# Swapping side chains on a minibinder for a Neisseria Knr4/Smi1-like protein

The target is a Knr4/Smi1-like domain-containing protein from an unclassified Neisseria, and the sequence used may be just one domain of it. The site spans strands, their neighboring loops and a few helical residues, mixing hydrophobic patches with many acidic side chains.

Target sequence: MHYTDRIAKLYALSEDEGCRNEAALAAAEKQAGGALPAALKQYLRRLGGSAAANQSFNRLLAATGYTRDSGDGFLIFCEEYQQAAVWGIRHEDSAAEDPPVYVCYNTAESGGWLLENEKLSAFLWKNALFNGTMEGLRFVANYVGEEPLPPAALQRIAERRQRLDELCDRGADYYTRGDTDAVVVCKNAAGEATGLFVGSQDQECFNELLDIFDSDDDWSYTSYDEENEE

Starting binder, a helical minibinder of 77 residues: MEKFSLDEVIELVYRLLKDIKNKKTHRKLKGLVFFAARYEDYDGAREVLADMIEKILEDTSDPDDKAILRFILERLR

All structures and binding effects here come from computation, not from measurement. Every swap is made in the binder, and each candidate is built from and compared with the best design so far.

## 1. Y42F

Binder Tyr42, in a loop, rests against the target's Tyr105 and Thr107 and hydrogen-bonds to the latter. The candidate registers as flat in predicted affinity and is not kept. Phe42 gives up Thr107 but lies against target Tyr105 and Leu114, suggesting that the hydroxyl is dispensable.

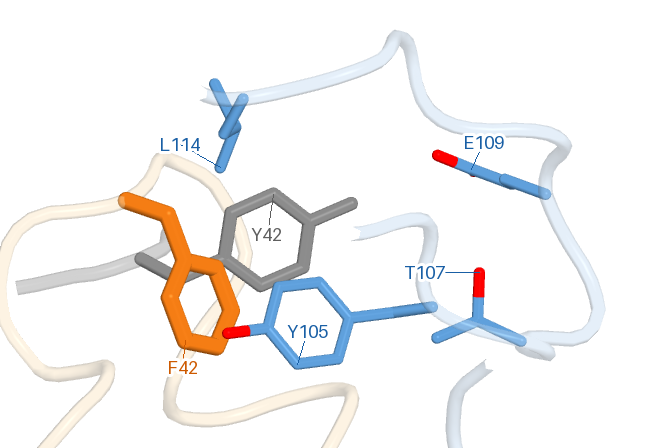
Y42F beside Tyr105, Thr107 and Leu114, with the old side chain gray, the new one orange and target residues blue. Here and below, any dashes link polar atoms that lie close in one sampled model; the text counts only contacts that most of the models share.

## 2. F34M+E47I+V48D

Binder Phe34, in helix 2, touches the target's Phe130 and Cys186. In helix 3, Val48 meets target Tyr105, while Glu47 has no steady partner. The predicted outcome is a loss of binding, and the swaps are dropped. No reliable pose emerges. Removing a ring or putting charge into a hydrophobic contact could each be responsible.

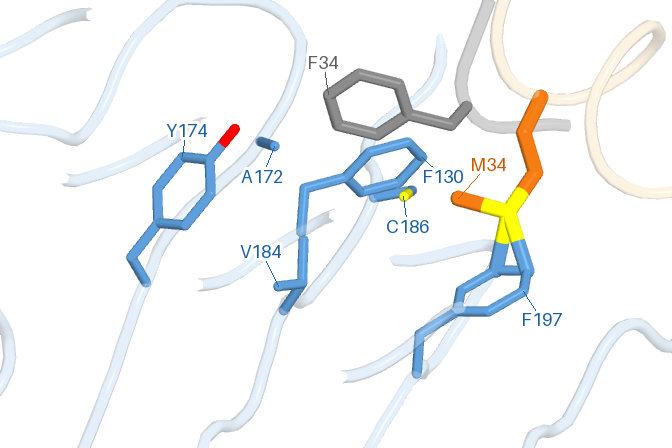
F34M with target Phe130, Val184, Cys186 and Phe197.

## 3. R15K+K28Q+M52K

Binder Arg15 forms a salt bridge with target Glu146, Lys28 contacts target Tyr81 and Gln82, and Met52 touches target Ala84. These swaps leave the modelled binder about as sticky as before and are not retained. Lys15 preserves the bridge, Gln28 keeps only its packing on Gln82, and Lys52 hydrogen-bonds to the target backbone at Gln82 and Gln83. Gains and losses may cancel.

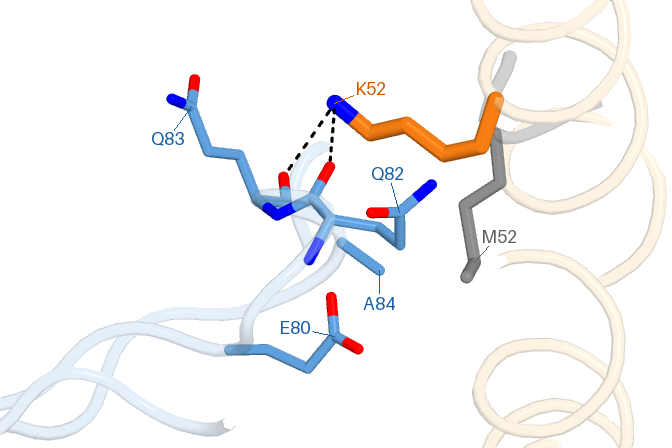
M52K with target Gln82, Gln83 and Ala84.

## 4. Y14F+R27V+K28D

Binder Tyr14, in helix 1, lies on the target's Val144 and Gly145. In helix 2, Arg27 reaches target Ser56 and Phe57, and Lys28 meets Tyr81 and Gln82. The computed consequence is weakened binding, so the candidate is set aside. Its placement is uncertain. Losing two positive charges and adding a negative one plausibly suits this acidic site poorly.

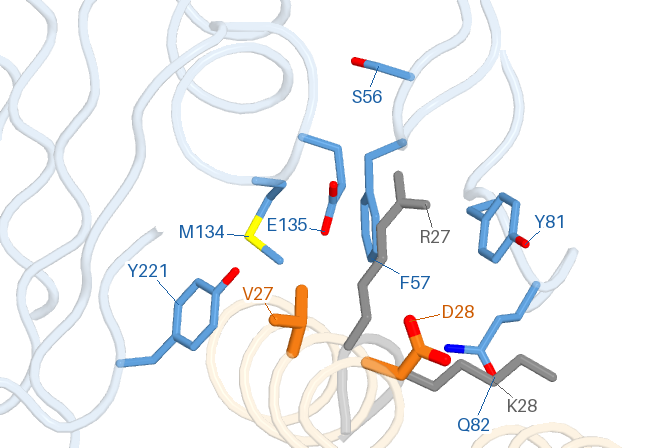
R27V and K28D with target Ser56, Phe57, Tyr81, Gln82 and Glu135.

## 5. E40K

Binder Glu40 sits in the loop after helix 2, against the target's Ala189. With E40K included, the binder is expected to outbind the best design so far, and the swap carries forward. Lys40 still touches Ala189, and binder Tyr42 picks up target Leu114. No new salt bridge explains the gain, though a more positive binder may complement the site better.

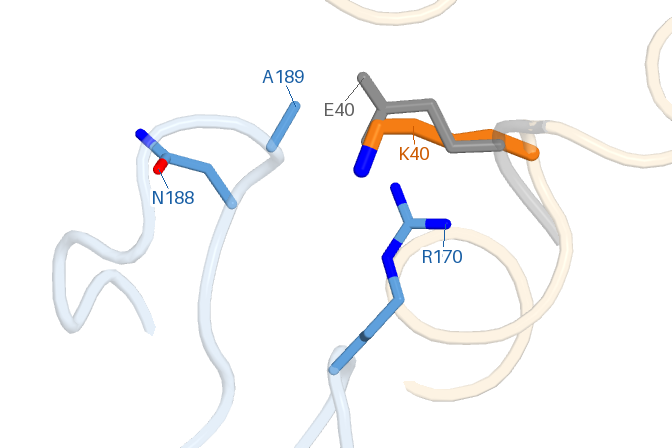
E40K with target Arg170, Asn188 and Ala189.

## 6. F35Y

Binder Phe35, in helix 2, nestles among the target's Glu80, Ala84, Ala85 and Tyr105. Predicted affinity goes down, and Phe35 stays. The candidate has no dependable pose to inspect, but the pocket may lack room or a partner for the added hydroxyl.

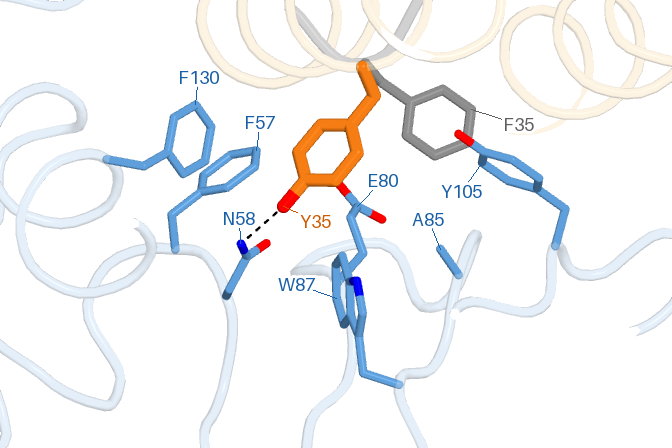
F35Y with target Glu80, Ala85, Trp87 and Tyr105.

## 7. F35M+R38Q

Binder Phe35 occupies the same pocket, while Arg38 forms salt bridges with the target's Glu116 and Asp169. The outcome is a predicted loss of binding, and neither swap is kept. Met35 retains target Glu80 and Ala84 but loses Ala85 and Tyr105. Neutral Gln38 forms no bridges and only grazes the surface. Either change could account for the decline.

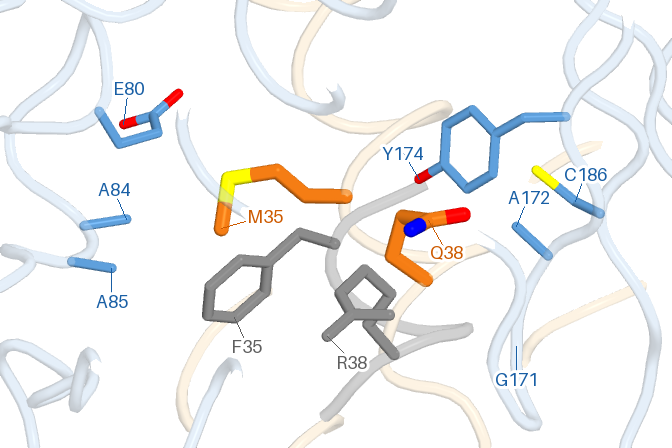
R38Q and F35M with target Glu80, Ala84, Ala85, Gly171 and Tyr174.

## 8. K28W+K40P+G44T

Binder Lys28 contacts the target's Gln82, Lys40 touches target Ala189, and Gly44 just brushes target Tyr105. Together the swaps render the modelled binder less sticky and are discarded. The pose is too uncertain to reveal a cause. Two positive charges disappear, and adding proline while removing glycine could distort the binder's loop.

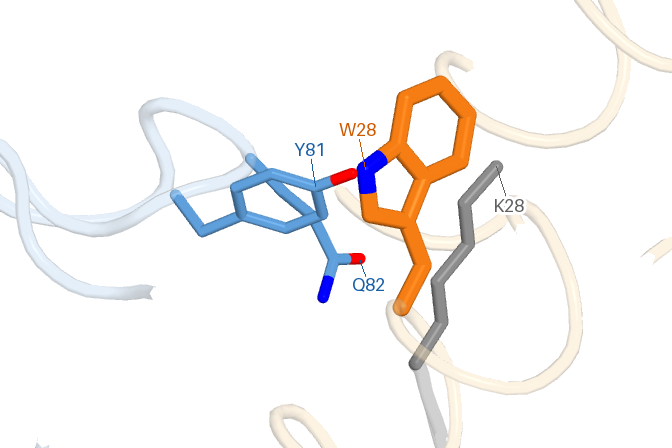
K28W with target Tyr81 and Gln82.

## 9. F35P+D51N

Binder Phe35 packs between the target's Ala84 and Tyr105, whereas Asp51, in helix 3, has no consistent contact. The predicted consequence is weakened binding, and the pair is dropped. No trustworthy pose results. Proline is the likelier cause, since it removes the ring and tends to break helices, but the swaps are not separated.

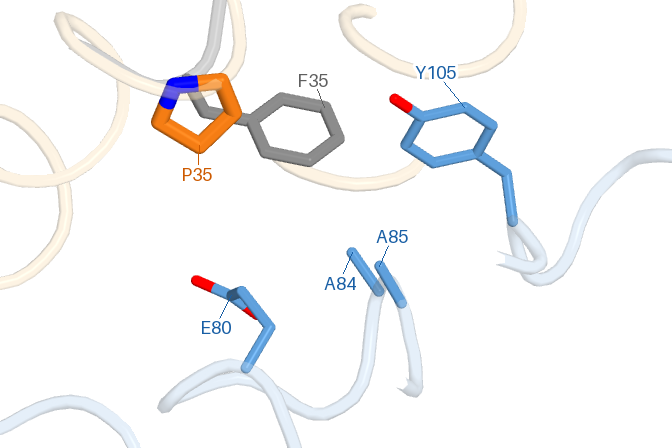
F35P with target Glu80, Ala84, Ala85 and Tyr105.

## 10. Y39N

Binder Tyr39, at the end of helix 2, contacts the target's Val103 and Tyr105 and hydrogen-bonds to Glu116. Carrying Y39N, the binder is predicted to outbind the best design so far, and it takes that place. Asn39 packs against Tyr105 and hydrogen-bonds to it, while binder Arg38 loses its bridge to target Asp169. The contacts do not clearly explain the gain, but a smaller polar residue may fit more easily.

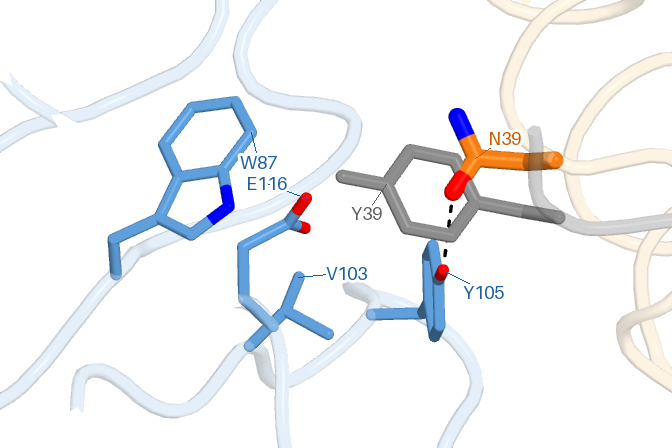
Y39N with target Trp87, Val103, Tyr105 and Glu116.

## 11. Y42L

Binder Tyr42 now lies across the target's Tyr105 and Leu114. Computed affinity falls, so tyrosine remains. Leu42 reaches only Tyr105, and binder Asp41 loses its salt bridge to target Arg170. Since phenylalanine was tolerated earlier, a flat aromatic ring seems to be what matters here.

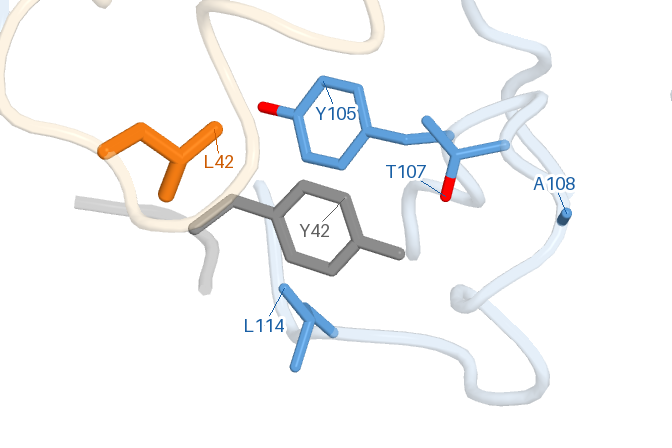
Y42L with target Tyr105, Thr107 and Leu114.

## 12. Y14R

Binder Tyr14 at this stage touches the target's Val144 and Ser220. The outcome is a predicted gain in binding, and the swap is adopted. Arg14 keeps Val144 and hydrogen-bonds to the target backbone at Gly145, Glu147 and Thr194. Its guanidinium group can donate to several carbonyls at once, which probably suits this acidic loop.

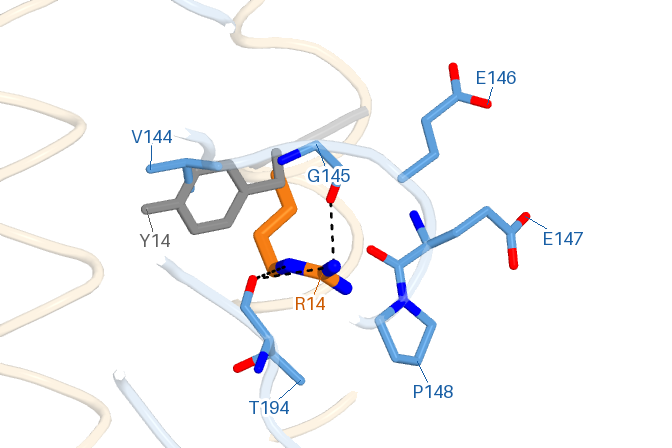
Y14R with target Val144, Gly145, Glu147 and Thr194, the old binder overlaid on the new pose.

## 13. R27K

Binder Arg27 hydrogen-bonds to the target's Tyr81 and the backbone of Ser56 and Met134, rests on Phe57 and forms a salt bridge with Glu135. The swap makes the modelled binder less sticky and is not kept. Lys27 preserves the bridge and the Ser56 bond but loses the hydrogen bonds to Met134 and Tyr81. Charge alone appears insufficient without arginine's branched donor group.

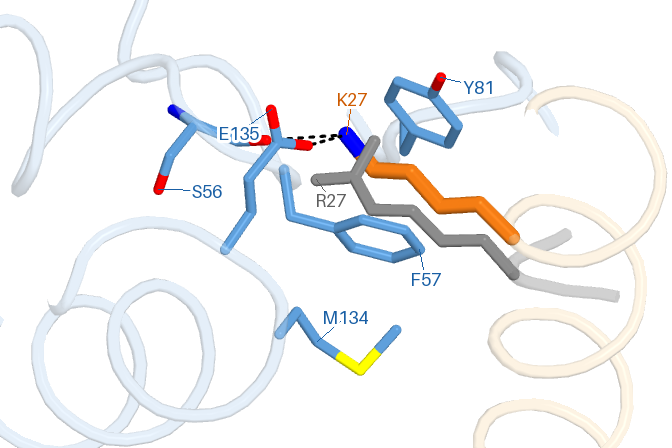
R27K with target Ser56, Phe57, Tyr81, Met134 and Glu135.

## 14. L17I+N39H

Binder Leu17, in helix 1, touches the target's Val144, and Asn39 hydrogen-bonds to target Tyr105. The computed consequence is strengthened binding, and both swaps go forward. Ile17 and His39 keep the same partners, so the contacts leave the gain unexplained. A subtly better fit is possible, but neither swap can be credited alone.

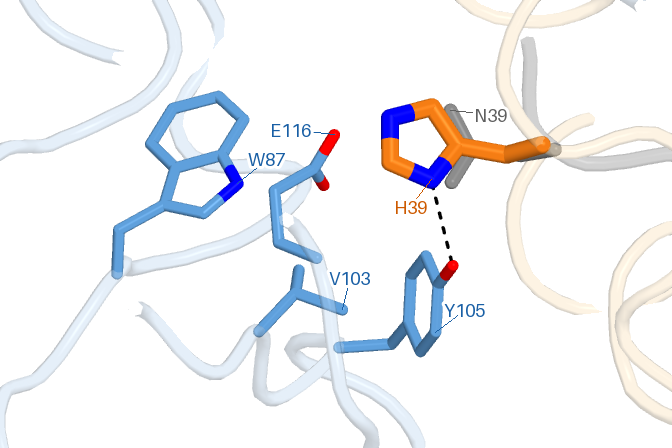
N39H with target Trp87, Val103, Tyr105 and Glu116.

## 15. F34Y+F35H

Binder Phe34 lies against the target's Phe130, Val184, Cys186 and Phe197, and Phe35 fills its pocket by target Ala84 and Tyr105. With these swaps, the binder is expected to fall far short of the best design so far, which stands. Tyr34 keeps its packing and adds a hydrogen bond to target Tyr174. His35 loses Ala84, Ala85 and Tyr105, touching Glu80 and Trp87 instead. That points toward position 35, without clearing Tyr34.

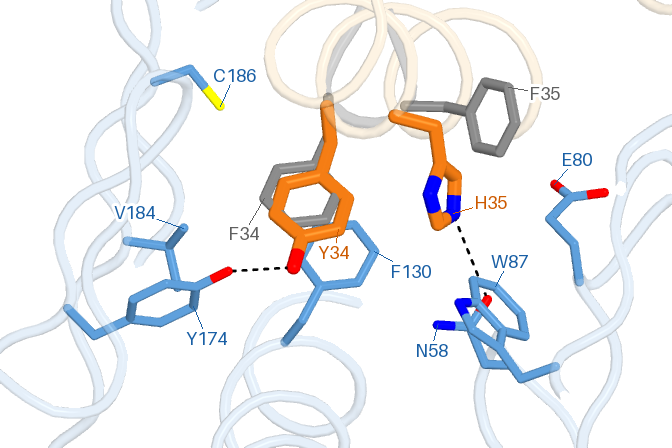
F34Y and F35H with target Glu80, Trp87, Phe130, Tyr174 and Cys186.

## 16. V33Y+E47D+D51F

Binder Val33, in helix 2, currently has no steady contact. Glu47 touches the target's Thr107, and Asp51 hydrogen-bonds to target Asn106. Predicted affinity goes up, and all three swaps are kept. Tyr33 packs against target Val144, Cys186, Gly195 and Phe197, and hydrogen-bonds to Thr194 and the Gly195 backbone. Phe51 meets target Ala84, while Asp47 stays on Thr107, near the like-charged Glu109. Filling space at position 33 is a plausible main cause, though it is not isolated.

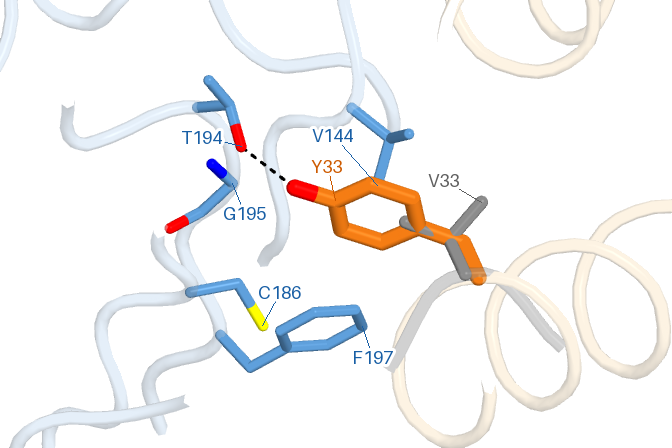
V33Y with target Val144, Cys186, Thr194, Gly195 and Phe197.

## The resulting design

The last candidate is the best overall, with a confidently modelled interface and far better predicted binding than the start. It carries Y14R+L17I+V33Y+Y39H+E40K+E47D+D51F.

Final sequence: MEKFSLDEVIELVRRLIKDIKNKKTHRKLKGLYFFAARHKDYDGARDVLAFMIEKILEDTSDPDDKAILRFILERLR

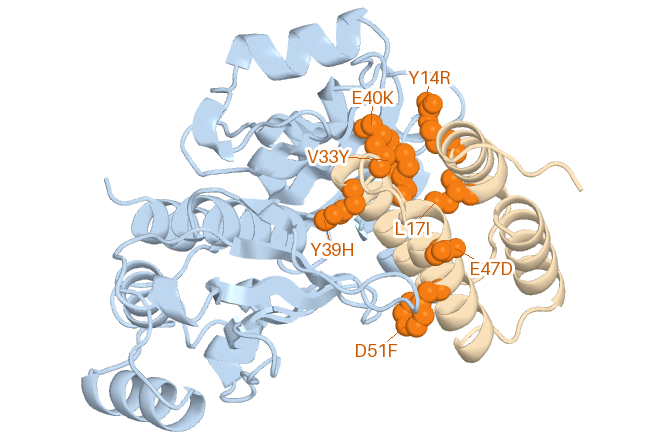
The final complex, with the target pale blue, the binder pale orange and side chains that differ from the start as orange spheres.

## What the predictions favor

Helix 2 of the binder carries most of the interface. The predictions favor phenylalanine at 35, against target Ala84, Ala85 and Tyr105, and every candidate replacing it fares worse. Phe34 and Tyr33 cover the hydrophobic patch around target Cys186 and Phe197, although both are tested only alongside other swaps. Beside target Tyr105, the models prefer an aromatic ring at 42 and a compact polar residue, asparagine or histidine, at 39.

Around this core, they favor positive side chains: arginine at 14 for the target backbone near Gly145, arginine at 27 for the groups around target Glu135, and lysine over glutamate at 40. Arg38, bridging to target Glu116 and Asp169, also looks worth keeping.

The changes to avoid are tyrosine at 35, leucine at 42 and lysine at 27, each predicted to weaken binding on its own. Evidence from combined swaps also cautions against prolines in helix 2 or the following loop, and against stripping positive charge from the binder's contact face.